The starting design is an antibody Fv directed at a ChrR cupin-like domain-containing protein from Opisthokonta.

Target sequence, possibly one domain of the protein: MSFGLKQFEFHNPVGWRQISPGIEELTLNDDGNGRRTVLQKYAPGASTSIVHEHTYFEEVYLAEGSLTDITLNQTWQKGAYAFRHPGMKHGPYISVNGCVMFVVSTPSSN

Starting design: VH: EVQLVESGGGLVQPGGSLRLSCAASGYTSTYYTNHWVRQAPGKGLEWVGYNLPSIGLDNYNEKFKGRFTISSDKSKNTAYLQMNSLRAEDTAVYYCSRRELNKNKQYWGQGTLVTVSS VL: DIQMTQSPSSLSASVGDRVTITCRASQAIDFALAWYQQKPGKAPKLLIYSADNLQTGVPSRFSGSGSGTDFTLTISSLQPEDFATYYCQERYILPYTFGQGTKVEIK

Predicted starting complex, target first:
Amino acid sequence: MSFGLKQFEFHNPVGWRQISPGIEELTLNDDGNGRRTVLQKYAPGASTSIVHEHTYFEEVYLAEGSLTDITLNQTWQKGAYAFRHPGMKHGPYISVNGCVMFVVSTPSSN
Amino acid sequence: EVQLVESGGGLVQPGGSLRLSCAASGYTSTYYTNHWVRQAPGKGLEWVGYNLPSIGLDNYNEKFKGRFTISSDKSKNTAYLQMNSLRAEDTAVYYCSRRELNKNKQYWGQGTLVTVSS
Amino acid sequence: DIQMTQSPSSLSASVGDRVTITCRASQAIDFALAWYQQKPGKAPKLLIYSADNLQTGVPSRFSGSGSGTDFTLTISSLQPEDFATYYCQERYILPYTFGQGTKVEIK
């Protein structure tokens, strides 16, 4: 789903897609050139199994619930914000009680 | 409240095998990691690896790859470190540590000594 | 592997002194650094996680700072129970490497 004609929109839960077991994603905006805004939703107990690394800037706002970085053994609560530089290693993650995150990806060049 | 007790250490010949146990008592959650850390006599700490039983995630120090395996038995609330092809340099105190992922709590056992000597 | 170098290897200090221990990583590890205290014959105890977060139950005289490659553990007013060896550990790239330790002796 692409947003673009209004200053504010209420999004509908239609358009969530599962990107891995227990983790769904809703695309809010995508320019096709690496600039993306999504919501991610973790069901209770959902996890990732790898250390994440990517070539773009990533910003995350934890809108609901909690998220645990398994490597650091650190749990972030609703209201937490993360800014991740290209090449930064992070995770894997588990959300014991489930969470919703607002995630912005920004290209690292140009 | 939560207590970890390591056992199974002792004297073993080079090339031998030993299984360490880390039994937990008291309350614990479903989501936790079991870490193993060792310390050779008079030396510093060395991370061995961990497992996360609820999702089957395991990570090891590559130095021990193929020789050491971390496992757990949920019904006994016990983690294990299986050590094979032991060498003199594996002589150390082995500590287990349990980390509860959603409660920011970490527990340690008292350590168990493994001596690898002819 | 990332190498973690602590300075100094040992130190002697008096009760009430401010003590500073440094840890240098061989490559940038962002904030993925923990500090541990270990007393003779005991298991390690986590003091600081993610560079500057105080573990629950650890006295407020302990603090951590730094990011990237250079990290510091500070004890603002050394107490008799702080006689111990202190280790840093990176948690950025497997294997998670400890520093060699800093022994703090109380005089």

Numbering is sequential along each chain. Binder residues are marked VH or VL, and unmarked residues belong to the target. All structures and effects described here are computational predictions, assessed at the interface rather than measured.

The Fv sits over the target stretch from Thr68 to Thr75. VH Tyr50, VH Leu52 and VH Leu101 gather around Ile70, while VL meets Thr71, Leu72 and Gln74. Beyond this stretch, VH reaches Gly45, Ser47, Ser49, Ile94 and Val96, and VL covers Met88 and Lys89. Each variant is built on and compared with the baseline, the best design so far.

## Variant 1: VH 99 and VL 93

VH Arg99Trp replaces a residue that grazes Asn73, and VL Ile93Asp replaces one resting against Lys89. The predicted effect is positive, and both enter the baseline. The tryptophan packs against Asn73, while the aspartate keeps the Lys89 contact and adds a salt bridge. Broader packing, charge pairing or both may be responsible.

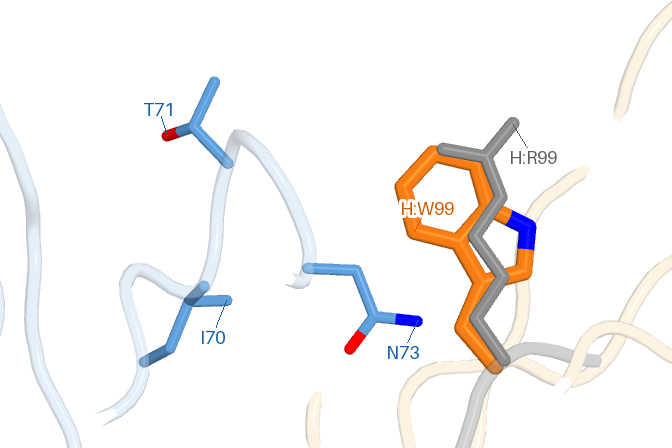
VH Arg99Trp is shown near Ile70, Thr71 and Asn73, with the old side chain gray, the new one orange and target residues blue. These views use one predicted model apiece and draw its polar contacts as dashes; a bond that most other predictions lack is treated as absent in the text.

## Variant 2: VL 91 and 92

VL Arg91Ile and VL Tyr92Gln alter neighbors in CDR-L3. The arginine contacts Thr71 and Leu72 and hydrogen-bonds to the Leu72 backbone; the tyrosine lies against Lys89 and bonds to its backbone. This variant is predicted to bind far more weakly. Both bonds disappear, the isoleucine retains only Leu72, and the glutamine makes marginal contact. Losing two backbone anchors probably explains the drop.

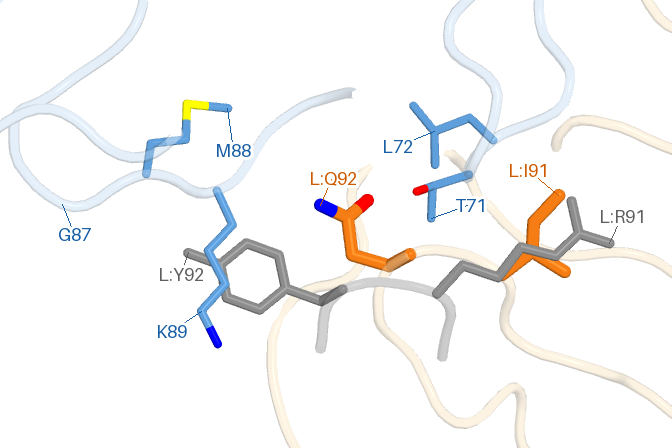
VL Arg91Ile and VL Tyr92Gln appear with Thr71, Leu72 and Lys89.

## Variant 3: VH 50

VH Tyr50Ile removes an aromatic ring from beside Ile70. It is expected to reduce affinity sharply. The isoleucine finds no lasting contact, and VL Arg91 trades its hold on Leu72 for a bond to the Thr71 backbone. Although hydrophobic, isoleucine seems too short to reach Ile70.

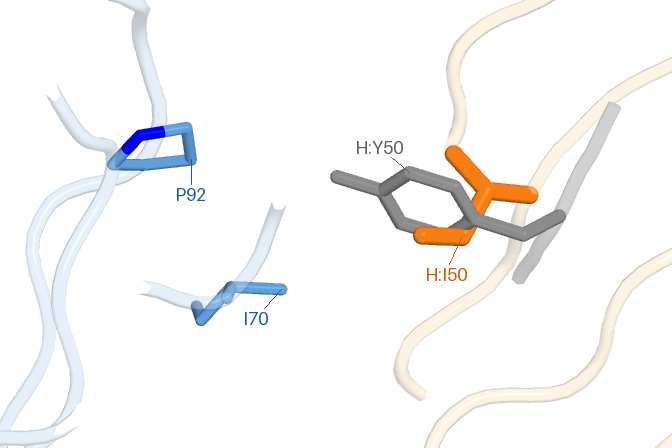
VH Tyr50Ile is drawn with Ile70 and Pro92.

## Variant 4: VL 91

VL Arg91Gly deletes the side chain that lies along Thr71 and bonds to the Leu72 backbone. The substitution is predicted to diminish binding. Glycine only skims these residues, and packing against Ser49, Ile70 and Met88 thins elsewhere. Tested alone, the change suggests that the arginine's reach and hydrogen bonding matter in their own right.

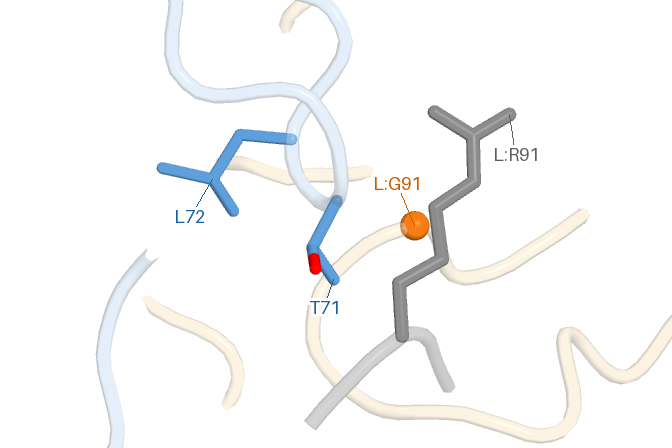
VL Arg91Gly is shown beside Thr71 and Leu72.

## Variant 5: VL 30

VL Asp30Tyr changes a CDR-L1 residue that rests on Met88. It is expected to enhance affinity and joins the baseline. The tyrosine has the same partner, so no new contact accounts for the gain. An aromatic ring plausibly suits the nonpolar methionine better than a carboxylate, which is costly to shield from water.

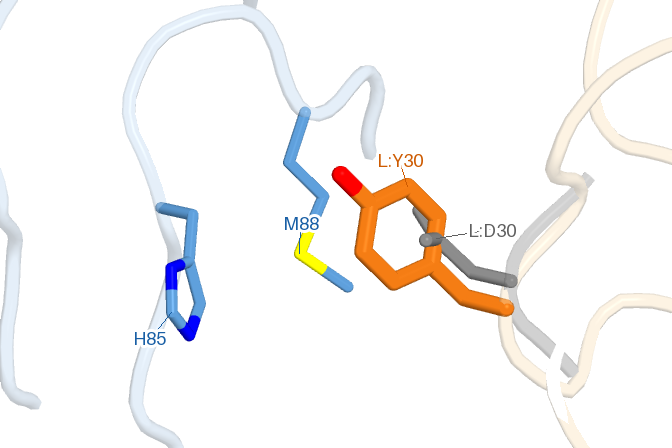
VL Asp30Tyr appears with His85 and Met88.

## Variant 6: VL 49 and 96

VL Tyr49Trp and VL Tyr96Asn replace tyrosines that contact Gln74 and Thr71, respectively. The predicted effect is negative. The tryptophan still meets Gln74, but the asparagine scarcely reaches Thr71. VH Leu101 also loses Ile94, and VL Phe31 loses Leu72. Poorer coverage of Thr71 is one possible cause, though the bulkier tryptophan may contribute.

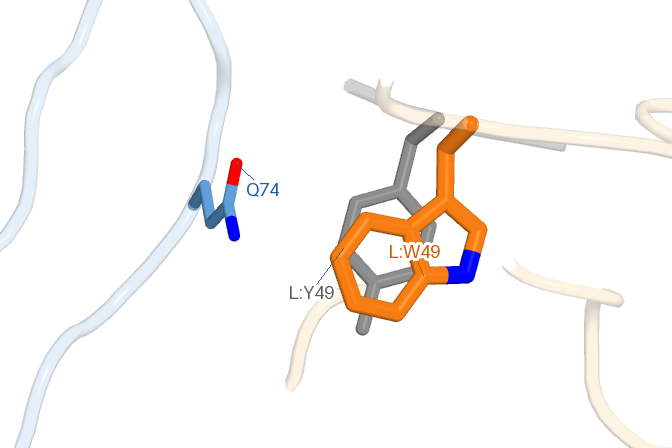
VL Tyr49Trp is shown next to Gln74.

## Variant 7: VH 100 and VL 52

VH Glu100Pro replaces a residue that brushes Asn73, and VL Asp52Ser replaces one with no consistent target contact. Predicted binding is essentially unchanged, and neither is kept. The proline likewise brushes Asn73 and the serine remains unengaged, consistent with peripheral roles for both side chains.

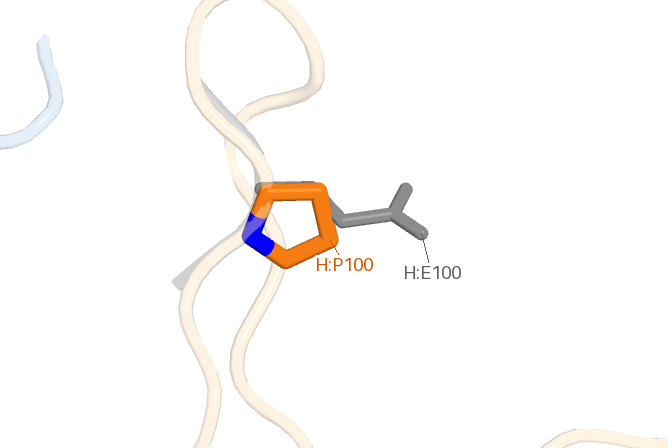
VH Glu100Pro is shown with no target residue near enough to draw.

## Variant 8: VL 31 and 92

VL Phe31Ala removes a ring lying against Leu72, and VL Tyr92Asp replaces the tyrosine bonded to the Lys89 backbone. Together they are expected to reduce affinity. The alanine loses contact, and the aspartate only grazes Lys89, forming no salt bridge. A nearby opposite charge apparently cannot make up for the lost packing and hydrogen bond.

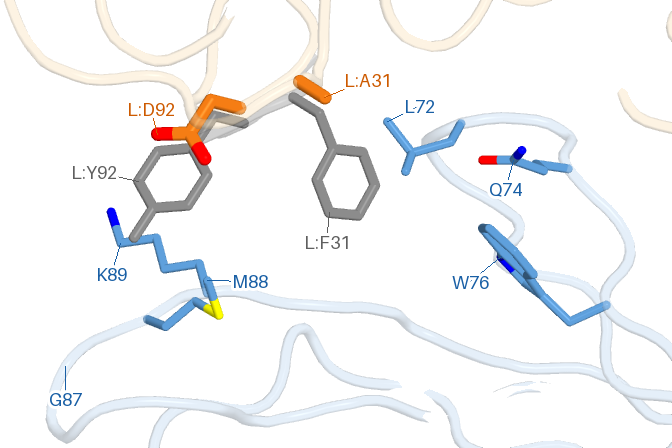
VL Phe31Ala and VL Tyr92Asp appear with Leu72, Gln74, Met88 and Lys89.

## Variant 9: VH 101 and VL 49

VH Leu101Tyr alters the residue nestled among Thr68, Ile70 and Ile94, while VL Tyr49His alters a framework contact with Gln74. The predicted effect is strongly negative. The new tyrosine gains a backbone bond to Thr75 but loses Ile70, and the histidine hardly meets Gln74. VH Tyr31 and VH Asn102 also shed contacts. The larger ring may unseat VH, but the two substitutions cannot be separated.

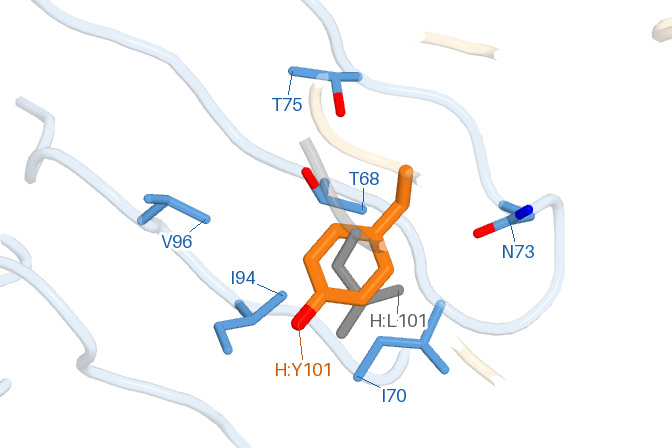
VH Leu101Tyr is drawn with Thr68, Ile70, Thr75 and Ile94.

## Variant 10: VH 100 and 106

VH Glu100Pro returns, now with VH Gln106Glu. The original glutamate brushes Asn73, and the glutamine has no stable target partner. The pair is predicted to boost binding, and both are carried forward. Both new residues only graze Asn73, and VL Phe31 loses Leu72, but CDR-H3 gains hydrogen bonds: the VH Leu101 backbone to Thr68, VH Asn104 to the Thr75 backbone, and the VH Lys105 backbone to Asn73. The benefit probably comes from loop conformation. Given variant 7, the new glutamate may be needed, alone or with the proline.

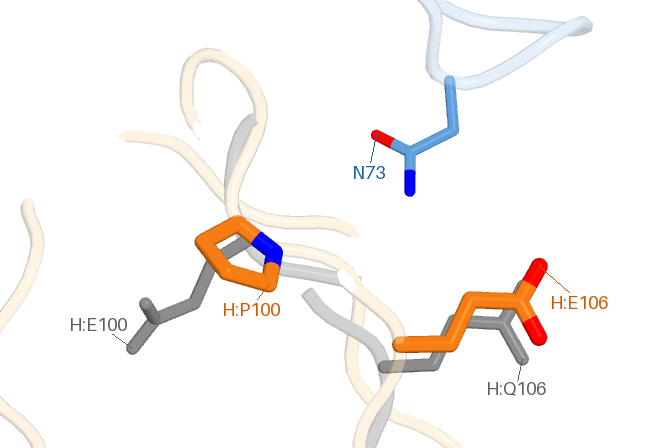
VH Glu100Pro and VH Gln106Glu are shown with Asn73.

## Variant 11: VH 101

VH Leu101Phe enlarges the leucine that contacts Thr68, Ile70 and Ile94. The variant is predicted to bind more weakly. Phenylalanine keeps these partners but loses the backbone bond to Thr68, and VH Tyr50 parts from Ile70. The site appears to admit a ring only by disturbing its surroundings.

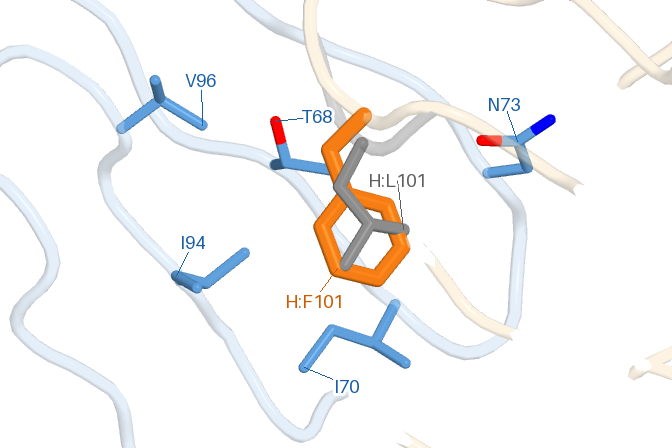
VH Leu101Phe appears among Thr68, Ile70 and Ile94.

## Variant 12: VH 101

VH Leu101Trp puts a still larger ring in place of the same leucine beside Thr68, Ile70 and Ile94. It is predicted to diminish binding greatly. Tryptophan retains the two isoleucines but loses Thr68, while VH Tyr50 and VL Arg91 lose their packing against Ile70 and Leu72. All the aromatics tried here are consistent with a limit on size.

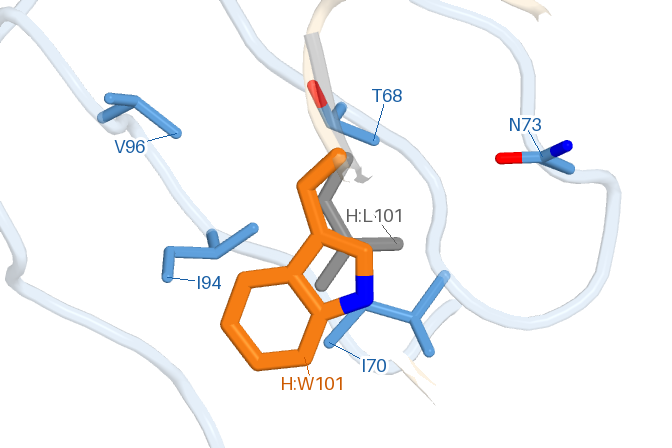
VH Leu101Trp is shown with Thr68, Ile70 and Ile94.

## Variant 13: VL 32 and 96

VL Ala32Tyr extends a residue that just reaches Leu72, and VL Tyr96Asn again replaces the ring against Thr71. This combination is expected to reduce affinity. The new tyrosine bonds to Asp69 and packs against Leu72 and Met88, but the asparagine only skims Thr71. As in variant 6, the lost ring is a plausible cause, although it is never tested alone.

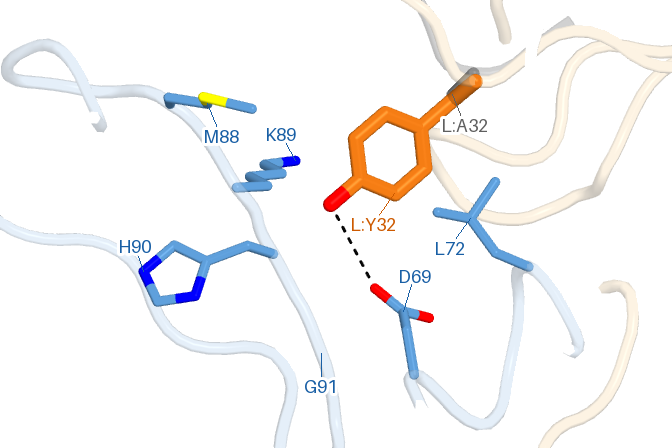
VL Ala32Tyr is drawn with Asp69, Leu72 and Met88.

## Variant 14: VH 57 and VL 92

VH Leu57Tyr changes a residue now in faint contact with Ser49, Ile70 and Pro92, and VL Tyr92Val changes the tyrosine holding Lys89. The predicted effect is negative. The new tyrosine bonds to the Ser49 backbone and lies against Ser49 and Pro92, whereas the valine largely releases Lys89. That loss may outweigh any benefit on the VH side.

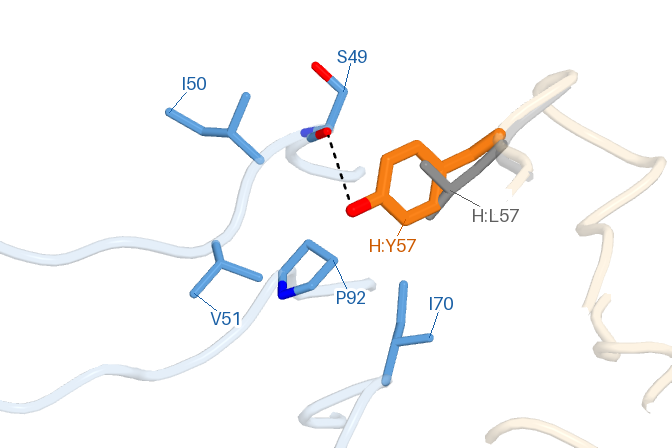
VH Leu57Tyr appears with Ser49, Ile70 and Pro92.

## Variant 15: VH 106 and VL 92

VH Glu106Asp shortens a side chain that grazes Asn73, and VL Tyr92Lys replaces the ring against Lys89. The design is predicted to bind more weakly. The aspartate loses contact. The lysine preserves the bond to the Lys89 backbone but not the packing, and the VL Asp93 salt bridge disappears. An added positive charge may disrupt that pairing, though the shorter VH residue could also matter.

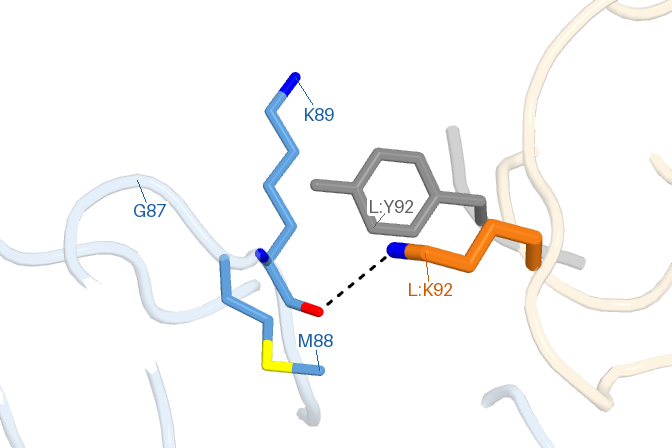
VL Tyr92Lys is shown beside Gly87, Met88 and Lys89.

## Final design and predicted preferences

The best design overall is variant 10: VH: EVQLVESGGGLVQPGGSLRLSCAASGYTSTYYTNHWVRQAPGKGLEWVGYNLPSIGLDNYNEKFKGRFTISSDKSKNTAYLQMNSLRAEDTAVYYCSRWPLNKNKEYWGQGTLVTVSS VL: DIQMTQSPSSLSASVGDRVTITCRASQAIYFALAWYQQKPGKAPKLLIYSADNLQTGVPSRFSGSGSGTDFTLTISSLQPEDFATYYCQERYDLPYTFGQGTKVEIK

It carries VH Arg99Trp, VH Glu100Pro, VH Gln106Glu, VL Asp30Tyr and VL Ile93Asp. It is predicted to bind far more tightly than the starting design, with moderate confidence in the modelled interface.

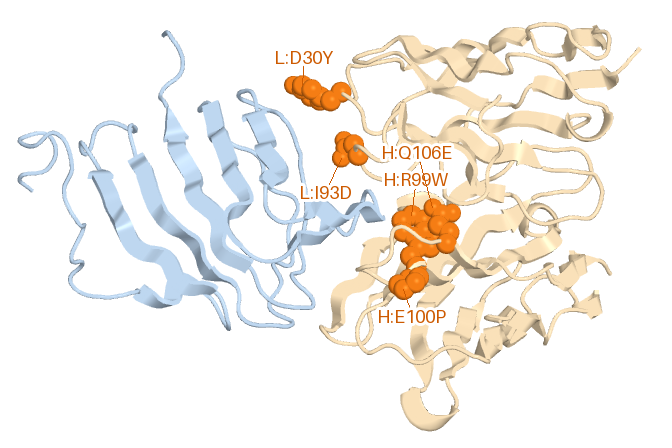
The final complex is shown with the target pale blue, the binder pale orange and the substituted side chains as orange spheres.

The predictions favor a closely fitted hydrophobic center around Ile70, with an aromatic ring at VH 50 and a leucine-sized side chain at VH 101. In VL, they favor arginine at 91 for the Leu72 backbone and tyrosine at 30 against Met88. Paired substitutions give less direct support to VL Tyr92 and VL Asp93 at Lys89, VL Tyr96 at Thr71, and VH Trp99 at Asn73. VH Pro100 with VH Glu106 appears to help CDR-H3 hydrogen-bond to Thr68, Asn73 and Thr75.

The predictions disfavor aromatic bulk at VH 101, shorter side chains at VH 50 or VL 91, and probably removal of the tyrosines at VL 92 and 96, even when new contacts form elsewhere.